# Minibinder contacts on a DUF2750 domain-containing protein

This site on a DUF2750 domain-containing protein from Betaproteobacteria posed a mixed chemical problem. A binder had to cover tryptophan and methionine side chains while also accommodating an acidic loop and a helix bearing both positive and negative charges.

Target sequence: MEKSYSLNRQQFQAISALASHQRYRHFIGRVSDWEFVWGLRNEDGWVTASDNSGNLVSPFWPHPDYATACAGSEWAGNSPASIEIHHFLSRWLPGMEKDGMLAAVFPTPTMQGVIVSPRQLQRDIEEELSHLE

Starting minibinder, 94 residues: MSAKELGEELKEALDEAFMKVQPPSWEFAKYNQRLAIQLKAAIKNGDFEKAYEASKLREEALLEAQKDNPELKEDLERVKELAEKFGEQVAKES

This is the structural model for those sequences.
Amino acid sequence: MEKSYSLNRQQFQAISALASHQRYRHFIGRVSDWEFVWGLRNEDGWVTASDNSGNLVSPFWPHPDYATACAGSEWAGNSPASIEIHHFLSRWLPGMEKDGMLAAVFPTPTMQGVIVSPRQLQRDIEEELSHLE
Amino acid sequence: MSAKELGEELKEALDEAFMKVQPPSWEFAKYNQRLAIQLKAAIKNGDFEKAYEASKLREEALLEAQKDNPELKEDLERVKELAEKFGEQVAKES
């Protein structure tokens, strides 16, 4: 089974241009429907960064192409890698919460992602999943 | 092959395998990241005993991951073969 949905150039450009809260809602819908979340990593590990307030953040995307678009400059040499949604919810987000690691949802090369606590992100995804039955 | 050359091949095999792993948890991701960095540094510094120790811990993590990722079977077999050769060569050179 493919780990990601089909994404053409027109869709890529339109979704990437949305405001951050719109990209957040898009992320919630797509990861709940397709059941994979994407991050960036290399041989040494997964990308993490700091936000403008000094908080540690881990970035996530709903599709590998969006992640790849952010793999320039300081994140050069990283490639998209997937996390199955149930592992993300049950084992990633709780671990991140314990460590004080925030999620940066759907950044683009020019716009920041929504910075959200792992617990809030977990609640939003679980709520969406409950509507999909 | 030298210990350095075998260590580099083993590191590459481990890195390739772990790029295929569905990470089961945040703790797993952190642990493997620490070990990957340690293995890389140990090889660079010529500390092949420390490199062997880190590689064995990574192999153990890969074996556990393989239970949920059958596509890793061949990767794990290559890692085991290289790890055996590396350990033997490290012992000879120590």

All structures and binding effects described here were inferred by computation, not observed. Each candidate added one binder mutation to the running best and was compared with it.

## The acidic loop and the tryptophan patch

Q to S at position 33 greatly improved predicted binding. The glutamine had rested against target G45 and hydrogen-bonded to the backbone of target W46. Serine bonded to the backbone of target D44 instead, and binder M19 gained contact with target N42. The shorter side chain may have let the loop settle closer. S33 was carried forward.

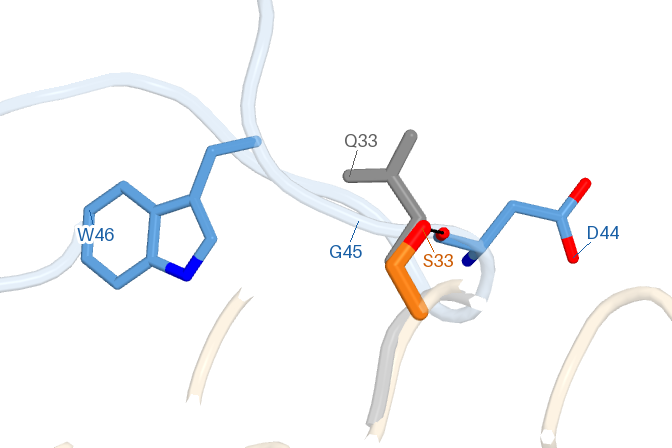
Q to S at position 33 beside target D44, G45 and W46, with the old side chain gray, the new one orange and target residues blue. In every panel, a dashed line is a polar contact in that particular model; the description keeps to bonds found in a majority of the models.

With S to Y at position 25, the binder was expected to fall far behind the running best. This loop serine had lain against target R91, and the tyrosine candidate could not be placed reliably on the target. The ring may have been too bulky.

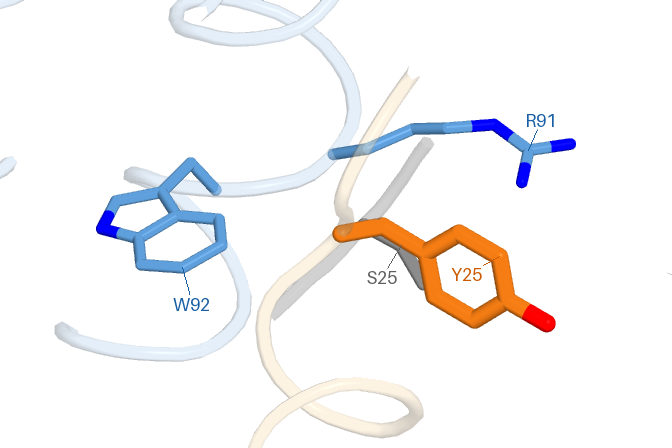
S to Y at position 25, with target R91 and W92.

The candidate with A to K at position 29 showed much poorer computed binding. The alanine, on helix 2, had sat against target W92. No dependable pose emerged with lysine, which suggested that a long, charged side chain did not fit there.

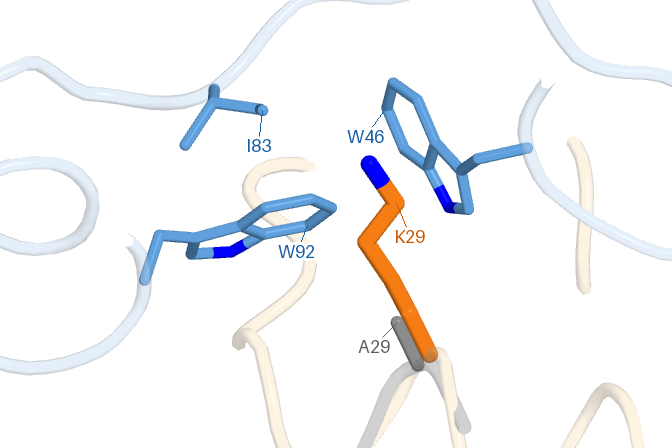
A to K at position 29, laid onto the earlier design's pose, with target W46, I83 and W92.

## Charges along the target helix

Against the running best, F to E at position 28 was predicted to bind better. The phenylalanine, early in helix 2, had made no stable target contact, whereas glutamate formed a salt bridge with target R91. That pairing apparently outweighed the loss of a hydrogen bond between binder Q22 and target S82. E28 was kept.

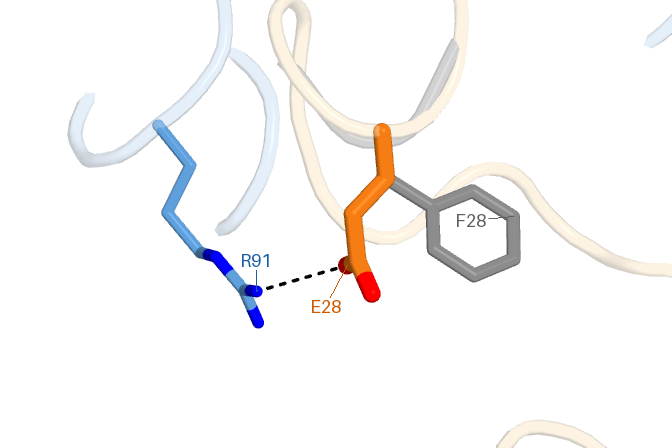
F to E at position 28, with target R91.

Modelling E to R at position 27 gave impaired binding. The glutamate had been close to a like charge, target D99, but arginine ended up near the positive target K98. Reversing the charge may simply have exchanged one repulsion for another.

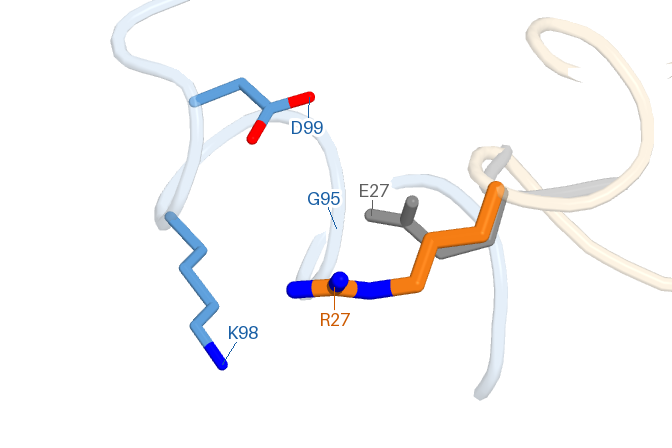
E to R at position 27, with target G95, K98 and D99.

## Helix 2, from the tryptophans to the acidic loop

A binder carrying A to R at position 29 was predicted to trail the running best by a wide margin. Arginine kept the alanine's contact with target W92 and also reached target W46, but the pose shifted and binder P23 came away from W92. As with lysine, the likely problem was lack of room.

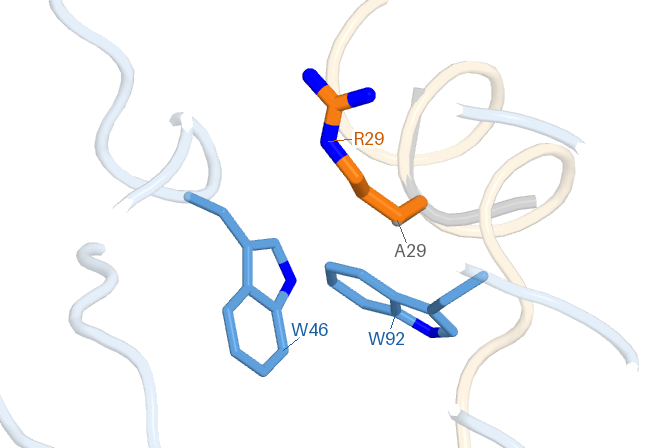
A to R at position 29, with target W46 and W92.

The candidate with I to H at position 37 showed poorer predicted binding. Both side chains lay against target D44, so the contacts did not explain the difference.

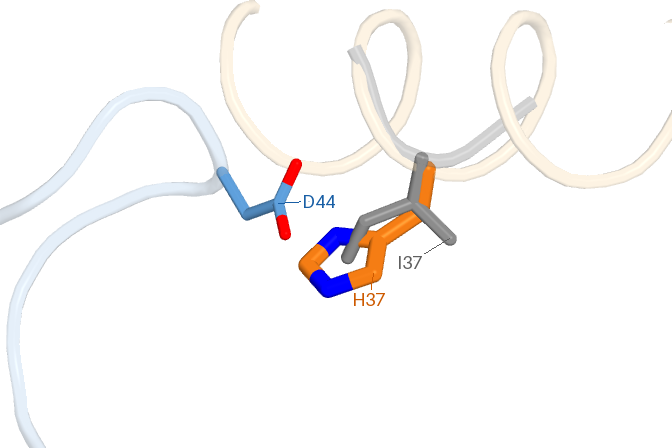
I to H at position 37, with target D44.

Relative to the running best, A to K at position 36 was computed to be far worse. Alanine had only grazed target E43 and D44. Although lysine would complement their charge, the candidate had no reliable pose, perhaps because the gap was too narrow.

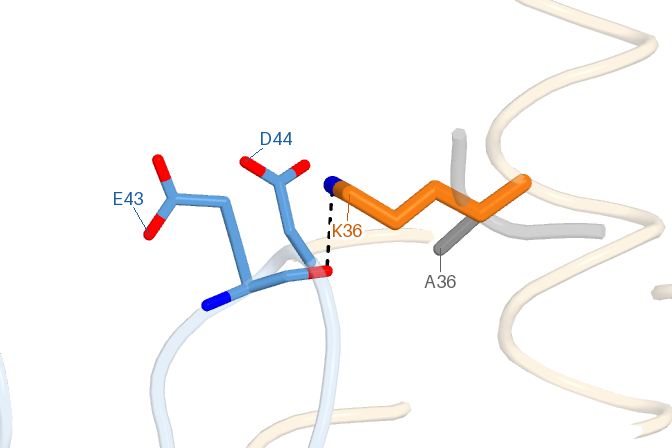
A to K at position 36, with target E43 and D44.

For S to R at position 33, the prediction was sharply impaired binding. Arginine leaned on target D44 without the serine's hydrogen bond to its backbone, and binder I37 lost contact with that residue. Fit seemed to matter more here than opposite charge.

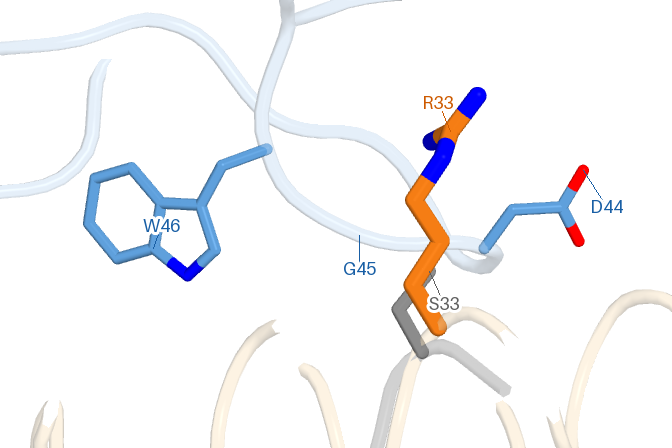
S to R at position 33, with target D44, G45 and W46.

## The loop between binder helices 1 and 2

With P to Q at position 24, the binder was expected to track the running best closely. Proline had brushed target H87, R91 and W92, while glutamine packed against H87 and hydrogen-bonded to R91. The added contacts may have been offset by a less rigid loop. P24 stayed.

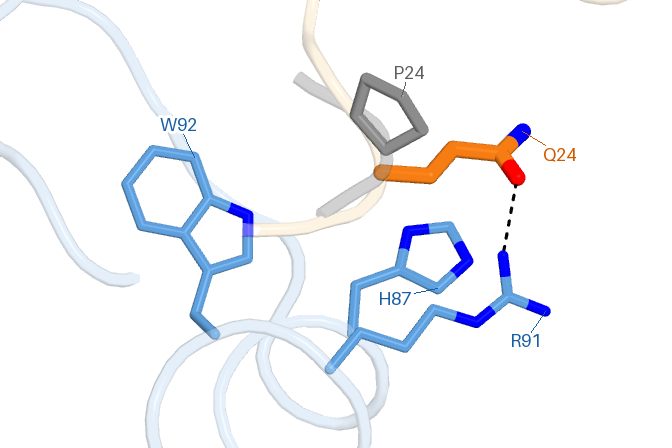
P to Q at position 24, with target H87, R91 and W92.

The candidate with P to M at position 23 showed essentially unchanged computed binding. Proline had rested on target W46 and W92. Methionine kept the first contact and met W92 through a backbone hydrogen bond, while binder Q22 regained its bond to target S82. These changes appeared to balance, and P23 stayed.

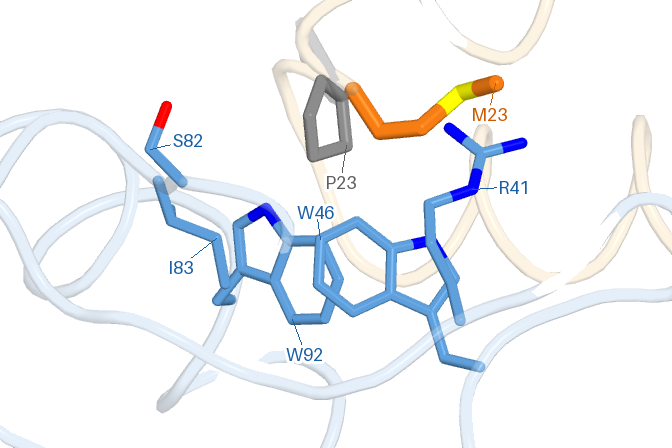
P to M at position 23, with target R41, W46, S82, I83 and W92.

## Polar contacts at target D44

Compared with the running best, K to N at position 40 was predicted to bind worse. The lysine, farther along helix 2, had formed a salt bridge with target D44. Asparagine made no lasting target contact, presumably lacking both the reach and the charge.

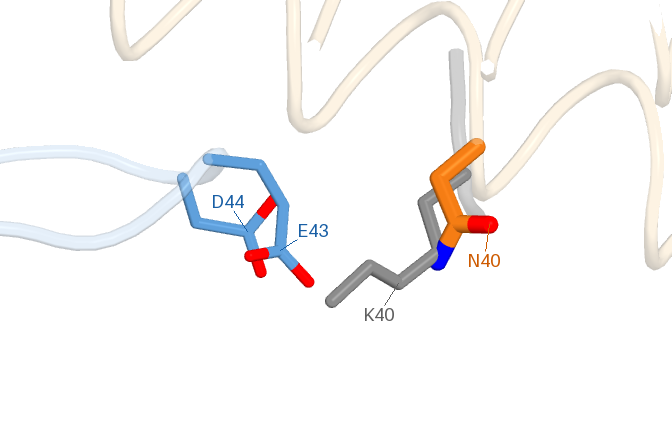
K to N at position 40, with target E43 and D44.

Modelling S to N at position 33 gave greatly impaired binding. Asparagine lay against target D44 and G45, but the hydrogen bond to the D44 backbone was gone. Even a modestly larger polar side chain seemed a poor substitute for serine.

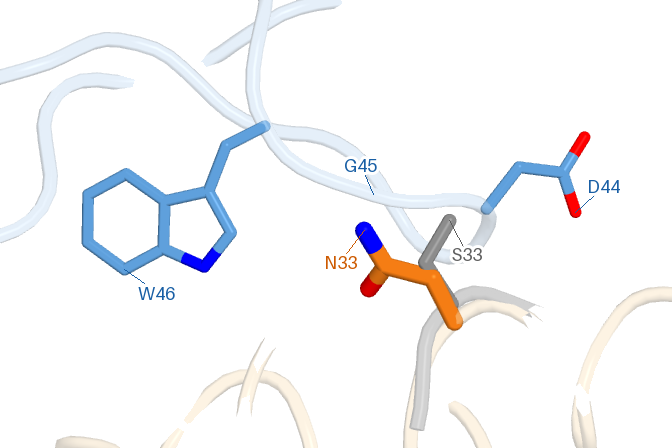
S to N at position 33, with target D44, G45 and W46.

## The start of helix 2

With E to L at position 27 included, the binder was expected to do far worse than the running best. Leucine removed the like-charge pairing with target D99 and made only glancing contact with it. The contacts did not explain the loss, though glutamate may have helped stabilize the helix, as acidic residues near a helix's N-terminus often do.

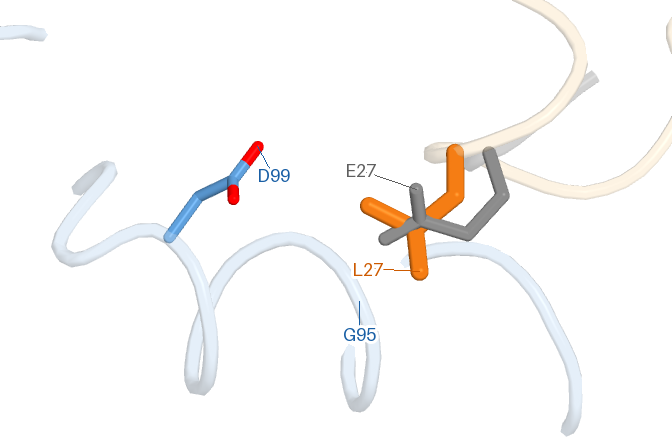
E to L at position 27, with target G95 and D99.

The candidate with W to Y at position 26 showed poorer modelled binding. Tyrosine preserved the hydrogen bonds to target R91 (backbone to backbone) and D99, along with packing against target W92, G95 and M96. It also leaned on D99 but no longer reached target M101, so the smaller ring probably covered the patch less well. Nearby, binder P23 traded target W92 for target I83, binder P24 gained a backbone hydrogen bond to W92, and binder F18 lost one to target R41.

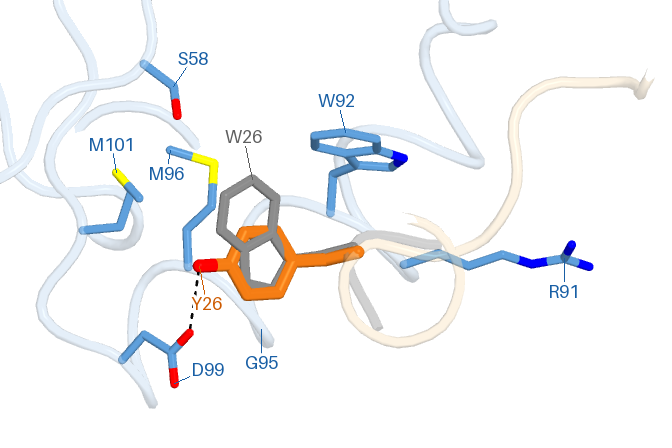
W to Y at position 26, with target residues including R91, W92, M96, D99 and M101.

Set against the running best, E to R at position 28 was computed to be far worse. The salt bridge to target R91 disappeared, and arginine found no stable partner on the target. Repulsion between the two arginines may have added to the cost.

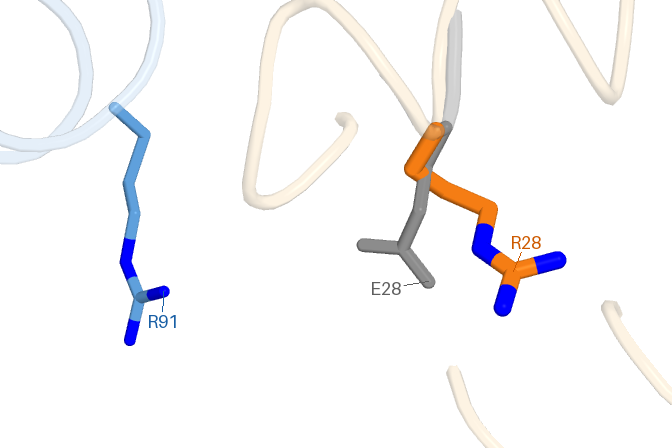
E to R at position 28, with target R91.

## Around target D44 to W46

The prediction for Q to A at position 22 was improved binding. This loop glutamine had only skimmed target F36, S82, I83 and E84, whereas alanine packed against target W46. A compact nonpolar contact was probably worth more than a loosely held amide. A22 was carried forward.

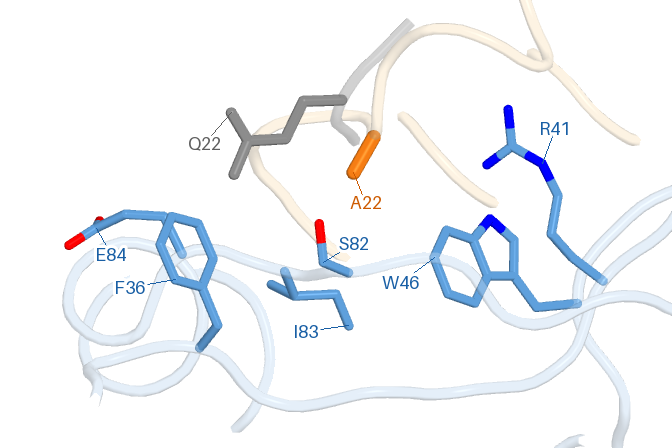
Q to A at position 22, with target F36, R41, W46, S82, I83 and E84.

A binder carrying S to H at position 33 was expected to fall far short of the running best. Histidine retained the hydrogen bond to the backbone of target D44 and also packed against that residue. The bond alone therefore seemed insufficient, which pointed to serine's small size as its advantage.

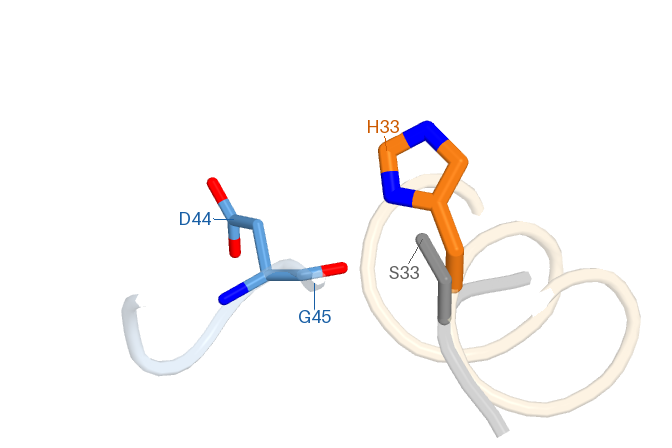
S to H at position 33, with target D44 and G45.

## The whole interface

The best design combined Q to S at position 33, F to E at position 28 and Q to A at position 22. Its predicted binding was far better than that of the start.

Final sequence: MSAKELGEELKEALDEAFMKVAPPSWEEAKYNSRLAIQLKAAIKNGDFEKAYEASKLREEALLEAQKDNPELKEDLERVKELAEKFGEQVAKES

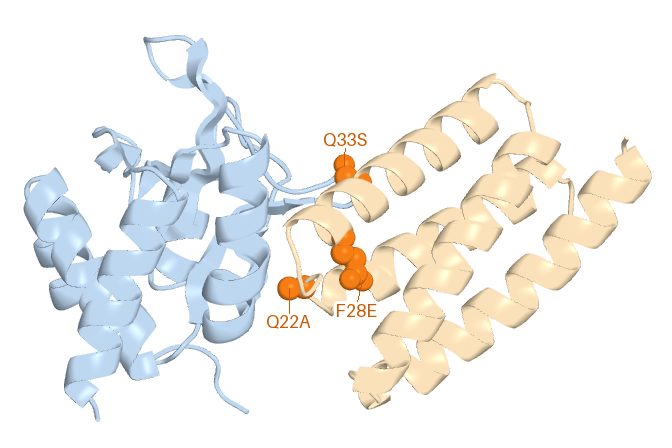
The final complex, with the target pale blue, the binder pale orange and the side chains that differ from the start as orange spheres.

The predictions favored an interface centered on binder W26, whose large ring covered target W92, G95, M96 and M101. Compact binder residues surrounded it: A22 against target W46, S25 against target R91 and A29 against target W92. Binder P23 spanned both target tryptophans, although methionine was tolerated there, as was glutamine at position 24.

At the acidic loop, the favored binder had a small hydrogen-bonding serine at 33, alanine at 36, isoleucine at 37 and a lysine at 40 to pair with target D44. Glutamate was preferred at 27, despite the nearby target D99, and at 28, although its salt bridge to target R91 was not among the final model's contacts.

The predictions argued against larger side chains at binder positions 25, 29, 33 and 36, even where they offered a complementary charge. They also disfavored arginine at 27 or 28, leucine at 27, histidine at 37, a smaller ring at 26 and a short neutral side chain at 40.